# Refining a nanobody against a CheW-like protein

The target is a CheW-like domain-containing protein from Halomonadaceae.

Target sequence: MGSVTCVCFDACGYRWALEARHVRRIDSTLSLARHAAFETLLCDSPGQPTRWLTLVDRQGPWQLGLPSDSVLLPLPSAALHPLPPLLAARVRHPALCGIAVVAQSLTLLLNGAQLRLPTTSGSVGEP

Starting nanobody, numbered sequentially along the chain: EVQLVESGGGQVETGGSLRLSCQASGSTDSIYFMAWFRQRPGKEREFVATIDWDGGSATYGSSVKGRFTISRDNAKSTVYLQMNSLKPEDTAVYYCYANTDDDESWGQGTQVTVSS

The two are predicted to dock like this:
């Protein structure tokens, strides 16, 4: 089949996509102590999440807060590309794995298996 | 493995209502969430609505918000899409989708036709 289903959202002035296969739940409310806003993790900015995705890392489930409504979108496989070398050198986040170009619009692709909360002593989500 | 079968499609006048059903079978305990998509003539498949398999949250595409309602059966094997105030632009093949711990599953689709 020629598509990959993604959770797509706008944040930090860019459009992002995360493969739906890494998302366990989509909620409007926060329920887990292990959580972080997308803007805090990826953009070093404060966040005001309106939507929460449940993901899993080595320490178990956690919630990623999105600043805008998310939608599910099947992205054509033919529109998916690896990160260009110059972009890979400038953006050094392990989860950023590619780009998609659909209708001449750029979307940044994230590998949900590489998204994780930073490790801290006994606490998660503290500044 | 999860199999999905849609039903409830048909022809209806503008302003009418239809209720779509999607029955899941197989390894249904592996389902994380379910969704409805649609494909209008000549268009790409687009998101309509999603619901957590455990019955928590629902999210809607902007073109259907306020008119469509996604819900699920208490037994958690069936998901519904109540479509009210239907318009000709809602004419499409509607697909059920399930996100699972292994891979995603799609139904074969059910046709909805809204006549003027």
């Amino acid at each position: 089949m020629g598509s990959v289903t993604c959770v797509c959202f706008d944040a930090c002035g860019y459009r992002w996509a995360l493969e739906a296969r890494h998302v366990r739940r989509i909620d409007s409310t926060l329920s887990l102590a292990r959580h972080a806003a997308f803007e805090t993790l990826l953009c070093d900015s404060p966040g005001q999440p309106t939507r929460w995705l449940t993901l899993v890392d080595r320490q178990g489930p956690w919630q990623l807060g999105l600043p805008s409504d998310s939608v599910l979108l099947p992205l054509p496989s033919a529109a998916l590309h690896p990160l260009p070398p110059l972009l890979a050198a400038r953006v050094r986040h392990p989860a950023l794995c590619g780009i998609a170009v659909v209708a001449q619009s750029l979307t940044l692709l994230l590998n949900g298996a590489q998204l994780r909360l930073p490790t801290t002593s006994g606490s998660v989500g503290e500044p | 493995e999860v199999q999905l079968v849609e039903s409830g499609g048909g022809q209806v006048e503008t302003g009418g209502s239809l209720r779509l059903s999607c029955q899941a079978s197989g390894s249904t305990d592996s389902i994380y969430f379910m969704a409805w998509f649609r494909q209008r003539p000549g268009k790409e498949r687009e998101f309509v609505a999603t619901i957590d398999w455990d019955g928590g949250s629902a999210t809607y595409g902007s073109s259907v918000k306020g008119r469509f309602t996604i819900s699920r059966d208490n037994a958690k094997s069936t998901v519904y899409l109540q479509m009210n105030s239907l318009k000709p632009e809602d004419t499409a093949v509607y697909y059920c989708y399930a996100n699972t711990d292994d891979d995603e599953s799609w139904g074969q689709g059910t046709q909805v036709t809204v006549s003027s």

All structures and binding effects here are computed predictions, with nothing measured at the bench.

## 1. D52S and T59I

With D52S and T59I in CDR2, the nanobody is predicted to bind better than the starting design. Its D52 forms a salt bridge with target R25 and a hydrogen bond to the backbone of target I26, but sits near the negative charge of target D27. Serine only grazes these residues, giving up the attraction along with the likely repulsion.

At position 59, a hydrogen bond to target R51 gives way to isoleucine packing against target I26, D27 and R51. Either charge relief or added packing could explain the gain. This mutant becomes the working design.

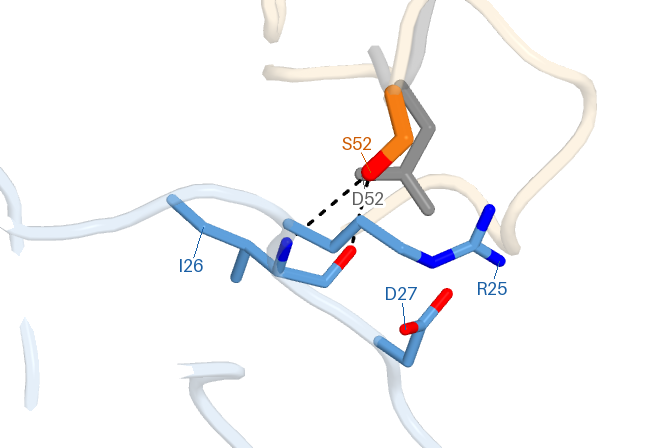
D52S beside target R25, I26 and D27, with the old side chain gray, the new one orange and target residues blue. In every panel, a dashed line is a polar contact in that particular model; the discussion ignores those that don't recur across predictions.

## 2. Y32N and Y97Q

Adding Y32N in CDR1 and Y97Q in CDR3 gives a mutant predicted to bind better. The nanobody's N32 still rests against target R24, though without the tyrosine's hydrogen bond. Its Q97 keeps the packing against target T5 and adds a hydrogen bond, as suits an amide beside a hydroxyl.

Elsewhere, nanobody F33 and T50 settle against target L72, while nanobody N99 loses its hydrogen bonds to the target backbone. The benefit may come from this broader adjustment, and neither swap can be credited alone. Both are kept.

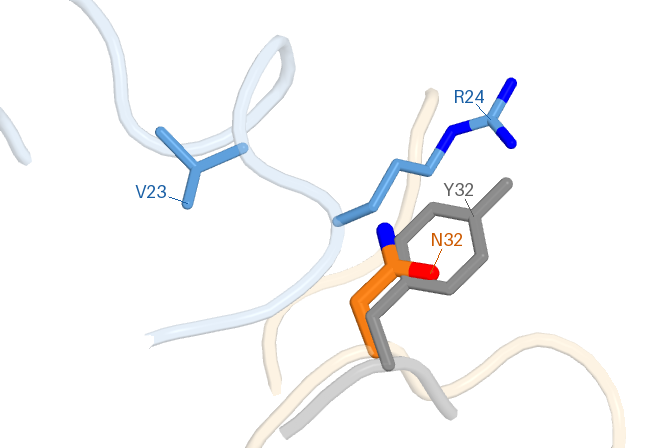
Y32N beside target V23 and R24.

## 3. F33W and S57V

The mutant carrying F33W in CDR1 and S57V in CDR2 is predicted to bind far worse. Nanobody F33 lies on a hydrophobic patch formed by target V23, I26 and L72. The larger tryptophan keeps L72, reaches target A20 and hydrogen-bonds to the V23 backbone, but leaves I26.

Valine, lacking a hydroxyl, loses the serine's hydrogen bonding to target S28, and framework F37 comes away from target L72. Poorer aromatic fit and lost polar contacts are both plausible causes. Neither swap is retained.

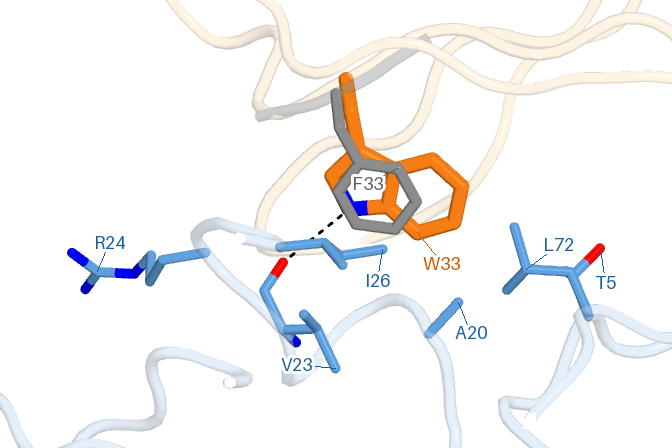
F33W among target A20, V23, I26 and L72.

## 4. F33S and G56N

Predicted binding is far worse with F33S and G56N. No reliable bound arrangement emerges, so only the old contacts offer clues. Serine is probably too small and polar to replace phenylalanine on the target's hydrophobic patch. G56 in CDR2 hardly meets the target, although replacing glycine can restrict a loop's shape. The working design stands.

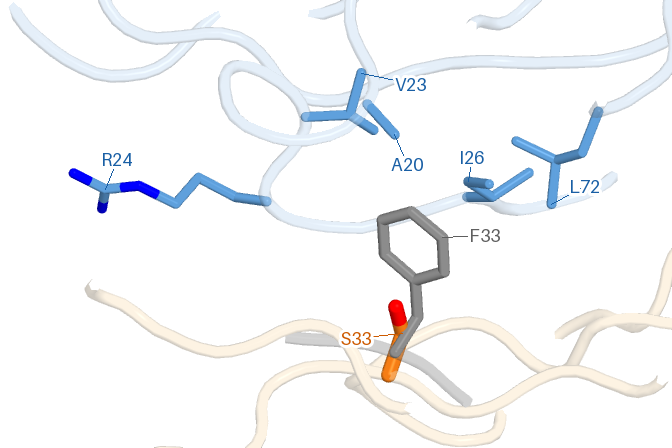
F33S laid onto the working design's pose, near target V23, I26 and L72.

## 5. S52I and D54N

Together, the CDR2 swaps S52I and D54N are predicted to make binding much worse, and the complex cannot be modelled with confidence. In the working design, nanobody S52 hydrogen-bonds to the backbone of target I26, and nanobody D54 forms a salt bridge with target R25. Isoleucine's side chain cannot make that hydrogen bond, and asparagine has no charge. Either loss could matter, and both swaps are dropped.

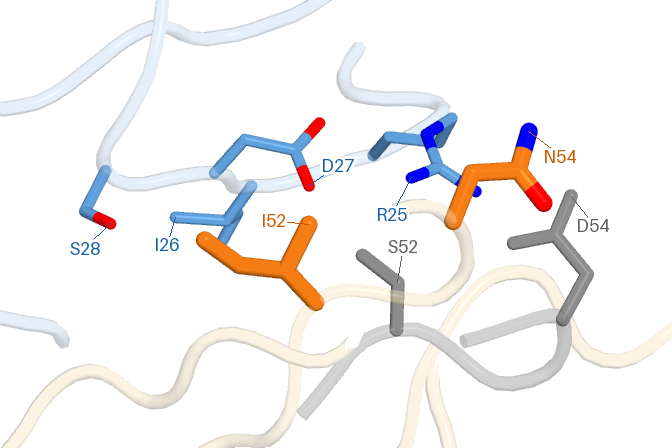
S52I and D54N laid onto the working design's pose, beside target R25, I26, D27 and S28.

## 6. S52N and D102Y

With S52N in CDR2 and D102Y in CDR3, the nanobody is predicted to bind better. Asparagine preserves the packing against target R25 and the hydrogen bond to the target I26 backbone, and adds one to target D27. Its neutral amide can donate to the carboxylate that the original aspartate probably repelled.

Nanobody S57 loses some contact with target D27 and S28, while position 102 only brushes target R21 before and after. The contacts point toward position 52, though the swaps come as a pair. Both enter the working design.

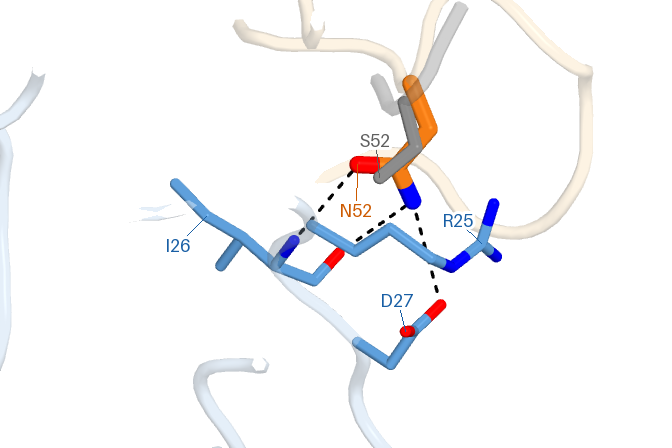
S52N beside target R25, I26 and D27.

## 7. S57D and I59L

S57D and I59L leave predicted binding about the same. Nanobody position 57 trades a hydrogen bond with target D27 for one with target S28. Leucine lies against target I26 and R51 just as isoleucine does, suggesting that either hydrophobic shape fits. The swaps are not carried forward.

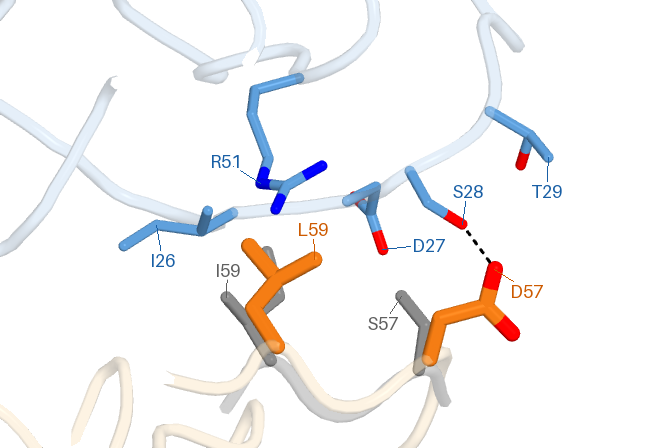
S57D and I59L near target I26, D27, S28 and R51.

## 8. F33Y and I59V

The combination of F33Y and I59V is predicted to bind far worse. The nanobody shifts on the target, and its Y33 meets target R24 instead of the hydrophobic patch. The shorter V59 makes no consistent contact. Burying tyrosine's hydroxyl may be costly, or valine may lack the reach to hold target I26 and R51. Both are discarded.

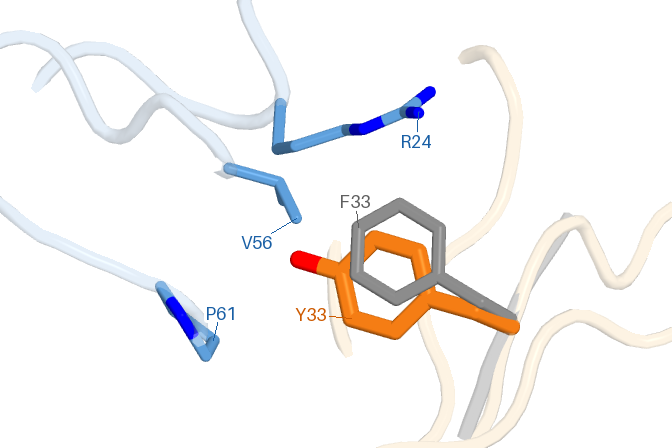
F33Y with the old binder laid onto the new pose, showing target R24, V56 and P61.

## 9. N52D and I59T

Restoring the starting residues through N52D and I59T makes predicted binding far worse, with no dependable placement on the target. Aspartate would again put negative charge near target D27, and threonine offers less hydrophobic surface to target I26. The starting design does dock with these residues, however, so those contacts do not fully explain the size of the loss. The working design keeps N52 and I59.

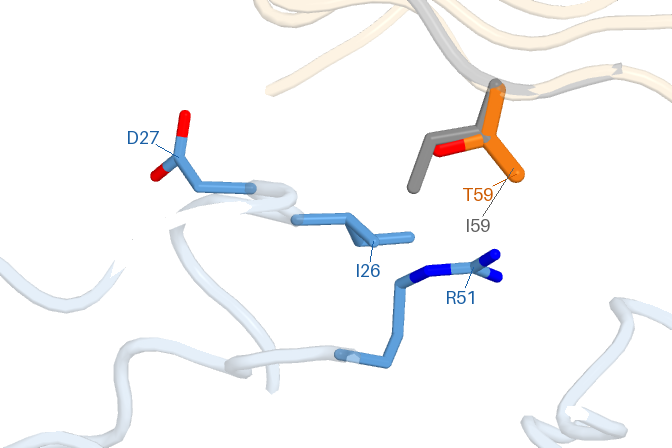
I59T laid onto the working design's pose, near target I26, D27 and R51.

## 10. N32Y and N99W

A mutant with N32Y and N99W is predicted to bind much worse, and its position on the target is uncertain. Tyrosine at 32 is accommodated in earlier designs, which casts more suspicion on the CDR3 tryptophan. Nanobody N99 only skims target T5 and A20, but there may be no room for a bulky ring. Neither swap stays.

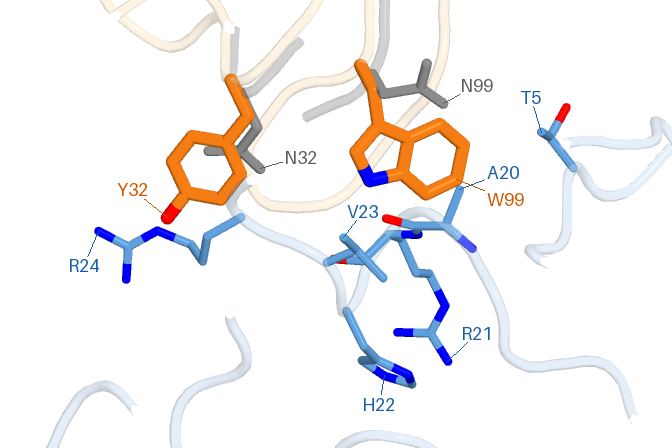
N32Y and N99W laid onto the working design's pose, near target T5, A20 and R24.

## 11. S57K and T100Y

S57K paired with T100Y is predicted to bind far worse, yielding no convincing complex. Nanobody S57 hydrogen-bonds to target D27, so lysine might seem a good match in charge, but its length may not suit the space. In CDR3, T100 scarcely reaches target R21, and tyrosine could disturb the loop. The cause is unresolved, and the pair is dropped.

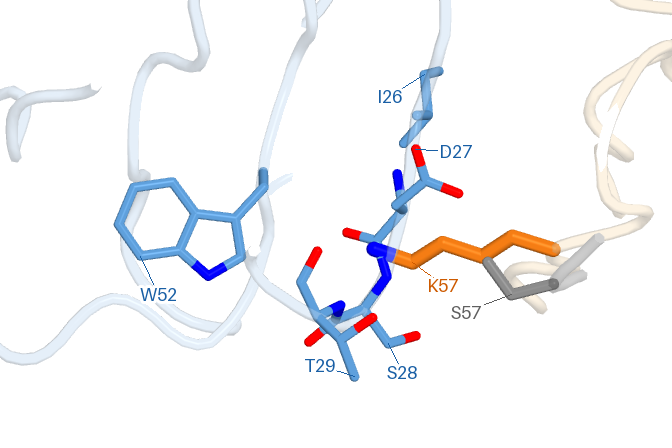
S57K laid onto the working design's pose, near target D27, S28 and T29.

## 12. N32E and S57H

With N32E and S57H, the prediction is again far worse binding, and no trustworthy pose is found. Glutamate could in principle pair with target R24, which nanobody N32 touches. Histidine may crowd the site where serine bonds to target D27, but the effects cannot be separated. The working design is unchanged.

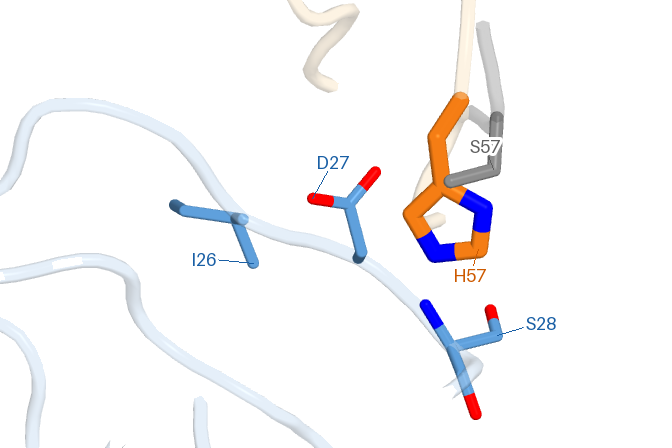
S57H laid onto the working design's pose, beside target I26, D27 and S28.

## 13. D101Q and Y102Q

The CDR3 mutant D101Q with Y102Q is predicted to bind about equally well. Nanobody Q101 leans on target R24, which the aspartate hardly reaches, while position 102 stays at the fringe of target R21. The extra packing seems to add little, and neither swap is adopted.

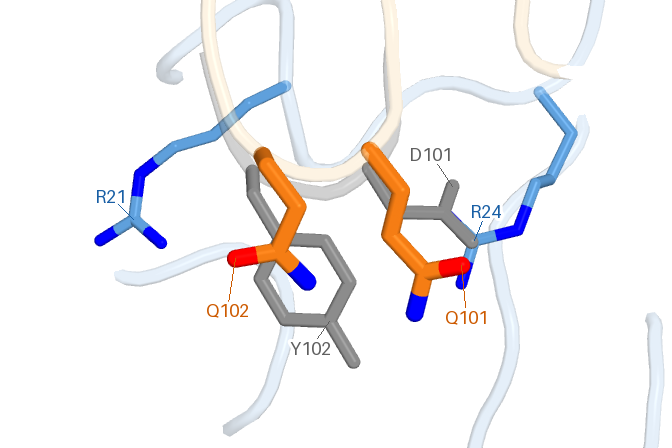
D101Q and Y102Q near target R21 and R24.

## 14. D101S and Y102H

Predicted binding also holds level with D101S and Y102H. Serine gains a hydrogen bond to target R24, and histidine, like tyrosine, only grazes target R21. A bond at the interface edge may merely replace one to water. The working design remains as it is.

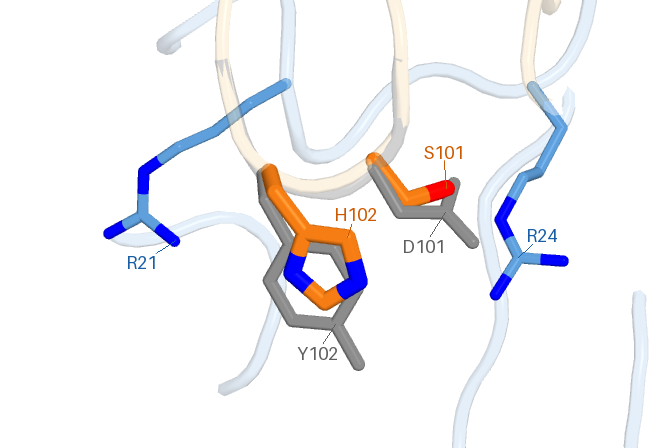
D101S and Y102H near target R21 and R24.

## 15. S57T and Y102D

S57T and Y102D make little difference to predicted binding. Threonine loses the hydrogen bond to target D27 and only brushes target I26 and S28, so that bond appears dispensable. Aspartate at 102 remains marginal to target R21, and its uneventful return supports N52 as the likely source of the gain in mutant 6. Neither swap is kept.

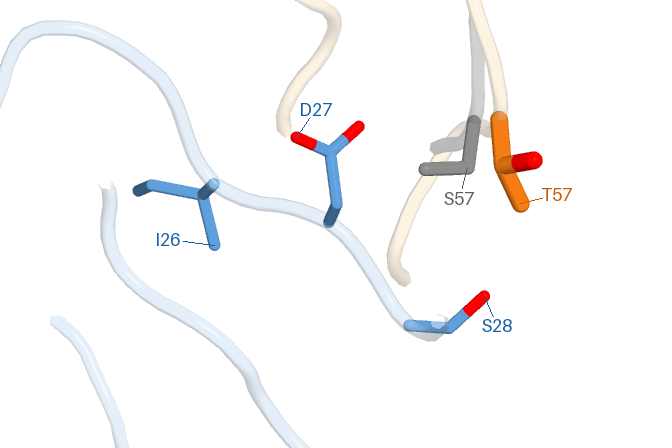
S57T beside target I26, D27 and S28.

## 16. D54E and Y102F

Carrying D54E and Y102F, the nanobody is predicted to bind about the same. The salt bridge from position 54 to target R25 gives way to a backbone hydrogen bond, and nanobody S57 also bonds to that arginine, perhaps compensating. Phenylalanine at 102 has little contact with target R21. These swaps are left out.

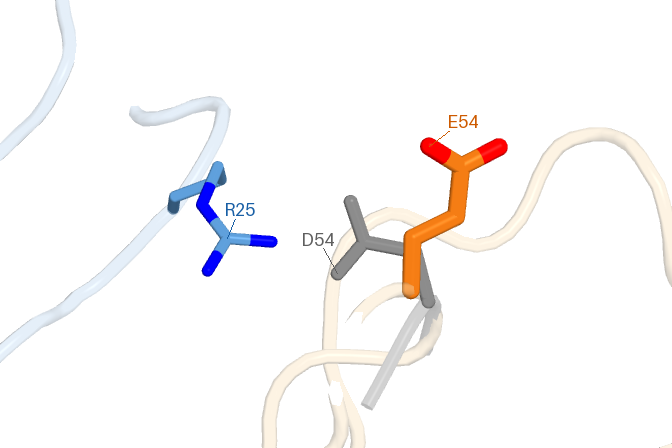
D54E beside target R25.

## The resulting design

Mutant 6 is the best overall, with a confidently modelled interface, and is predicted to bind far better than the start. Its net swaps are Y32N, D52N, T59I, Y97Q and D102Y.

Final sequence: EVQLVESGGGQVETGGSLRLSCQASGSTDSINFMAWFRQRPGKEREFVATINWDGGSAIYGSSVKGRFTISRDNAKSTVYLQMNSLKPEDTAVYYCQANTDYDESWGQGTQVTVSS

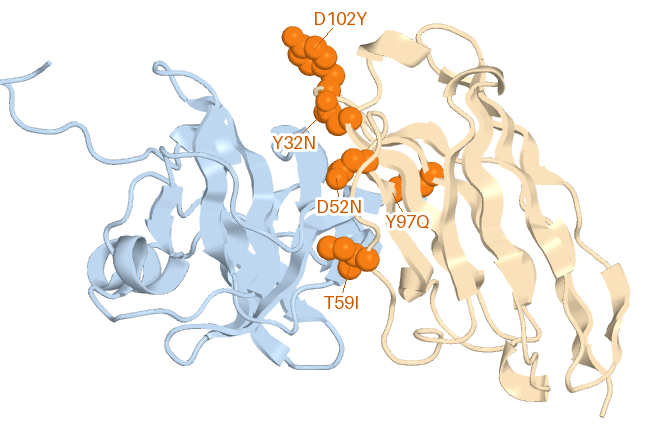
The whole final complex, with the target pale blue, the binder pale orange and side chains that differ from the start as orange spheres.

## What this target wants from a binder

The predictions favor hydrophobic cover for target V23, I26, L72 and P74. Nanobody F33 lies on this surface, supported by T50 and framework F37, F47 and W106. Isoleucine or leucine at 59 extends the packing to target R51.

Around this core, they favor polar partners: asparagine at 52 for target D27 and the I26 backbone, an acidic residue at 54 near target R25, and a small polar side chain at 57. Nanobody N32 rests on target R24, while nanobody Q97 and E104 hydrogen-bond to target T5. Positions 101 and 102 accept varied side chains.

The predictions argue against replacing nanobody F33, placing aspartate or isoleucine at 52, shortening 59, putting long, bulky or hydrophobic residues at 57, and introducing tryptophan at 99. Each of these cautions is inferred from paired swaps.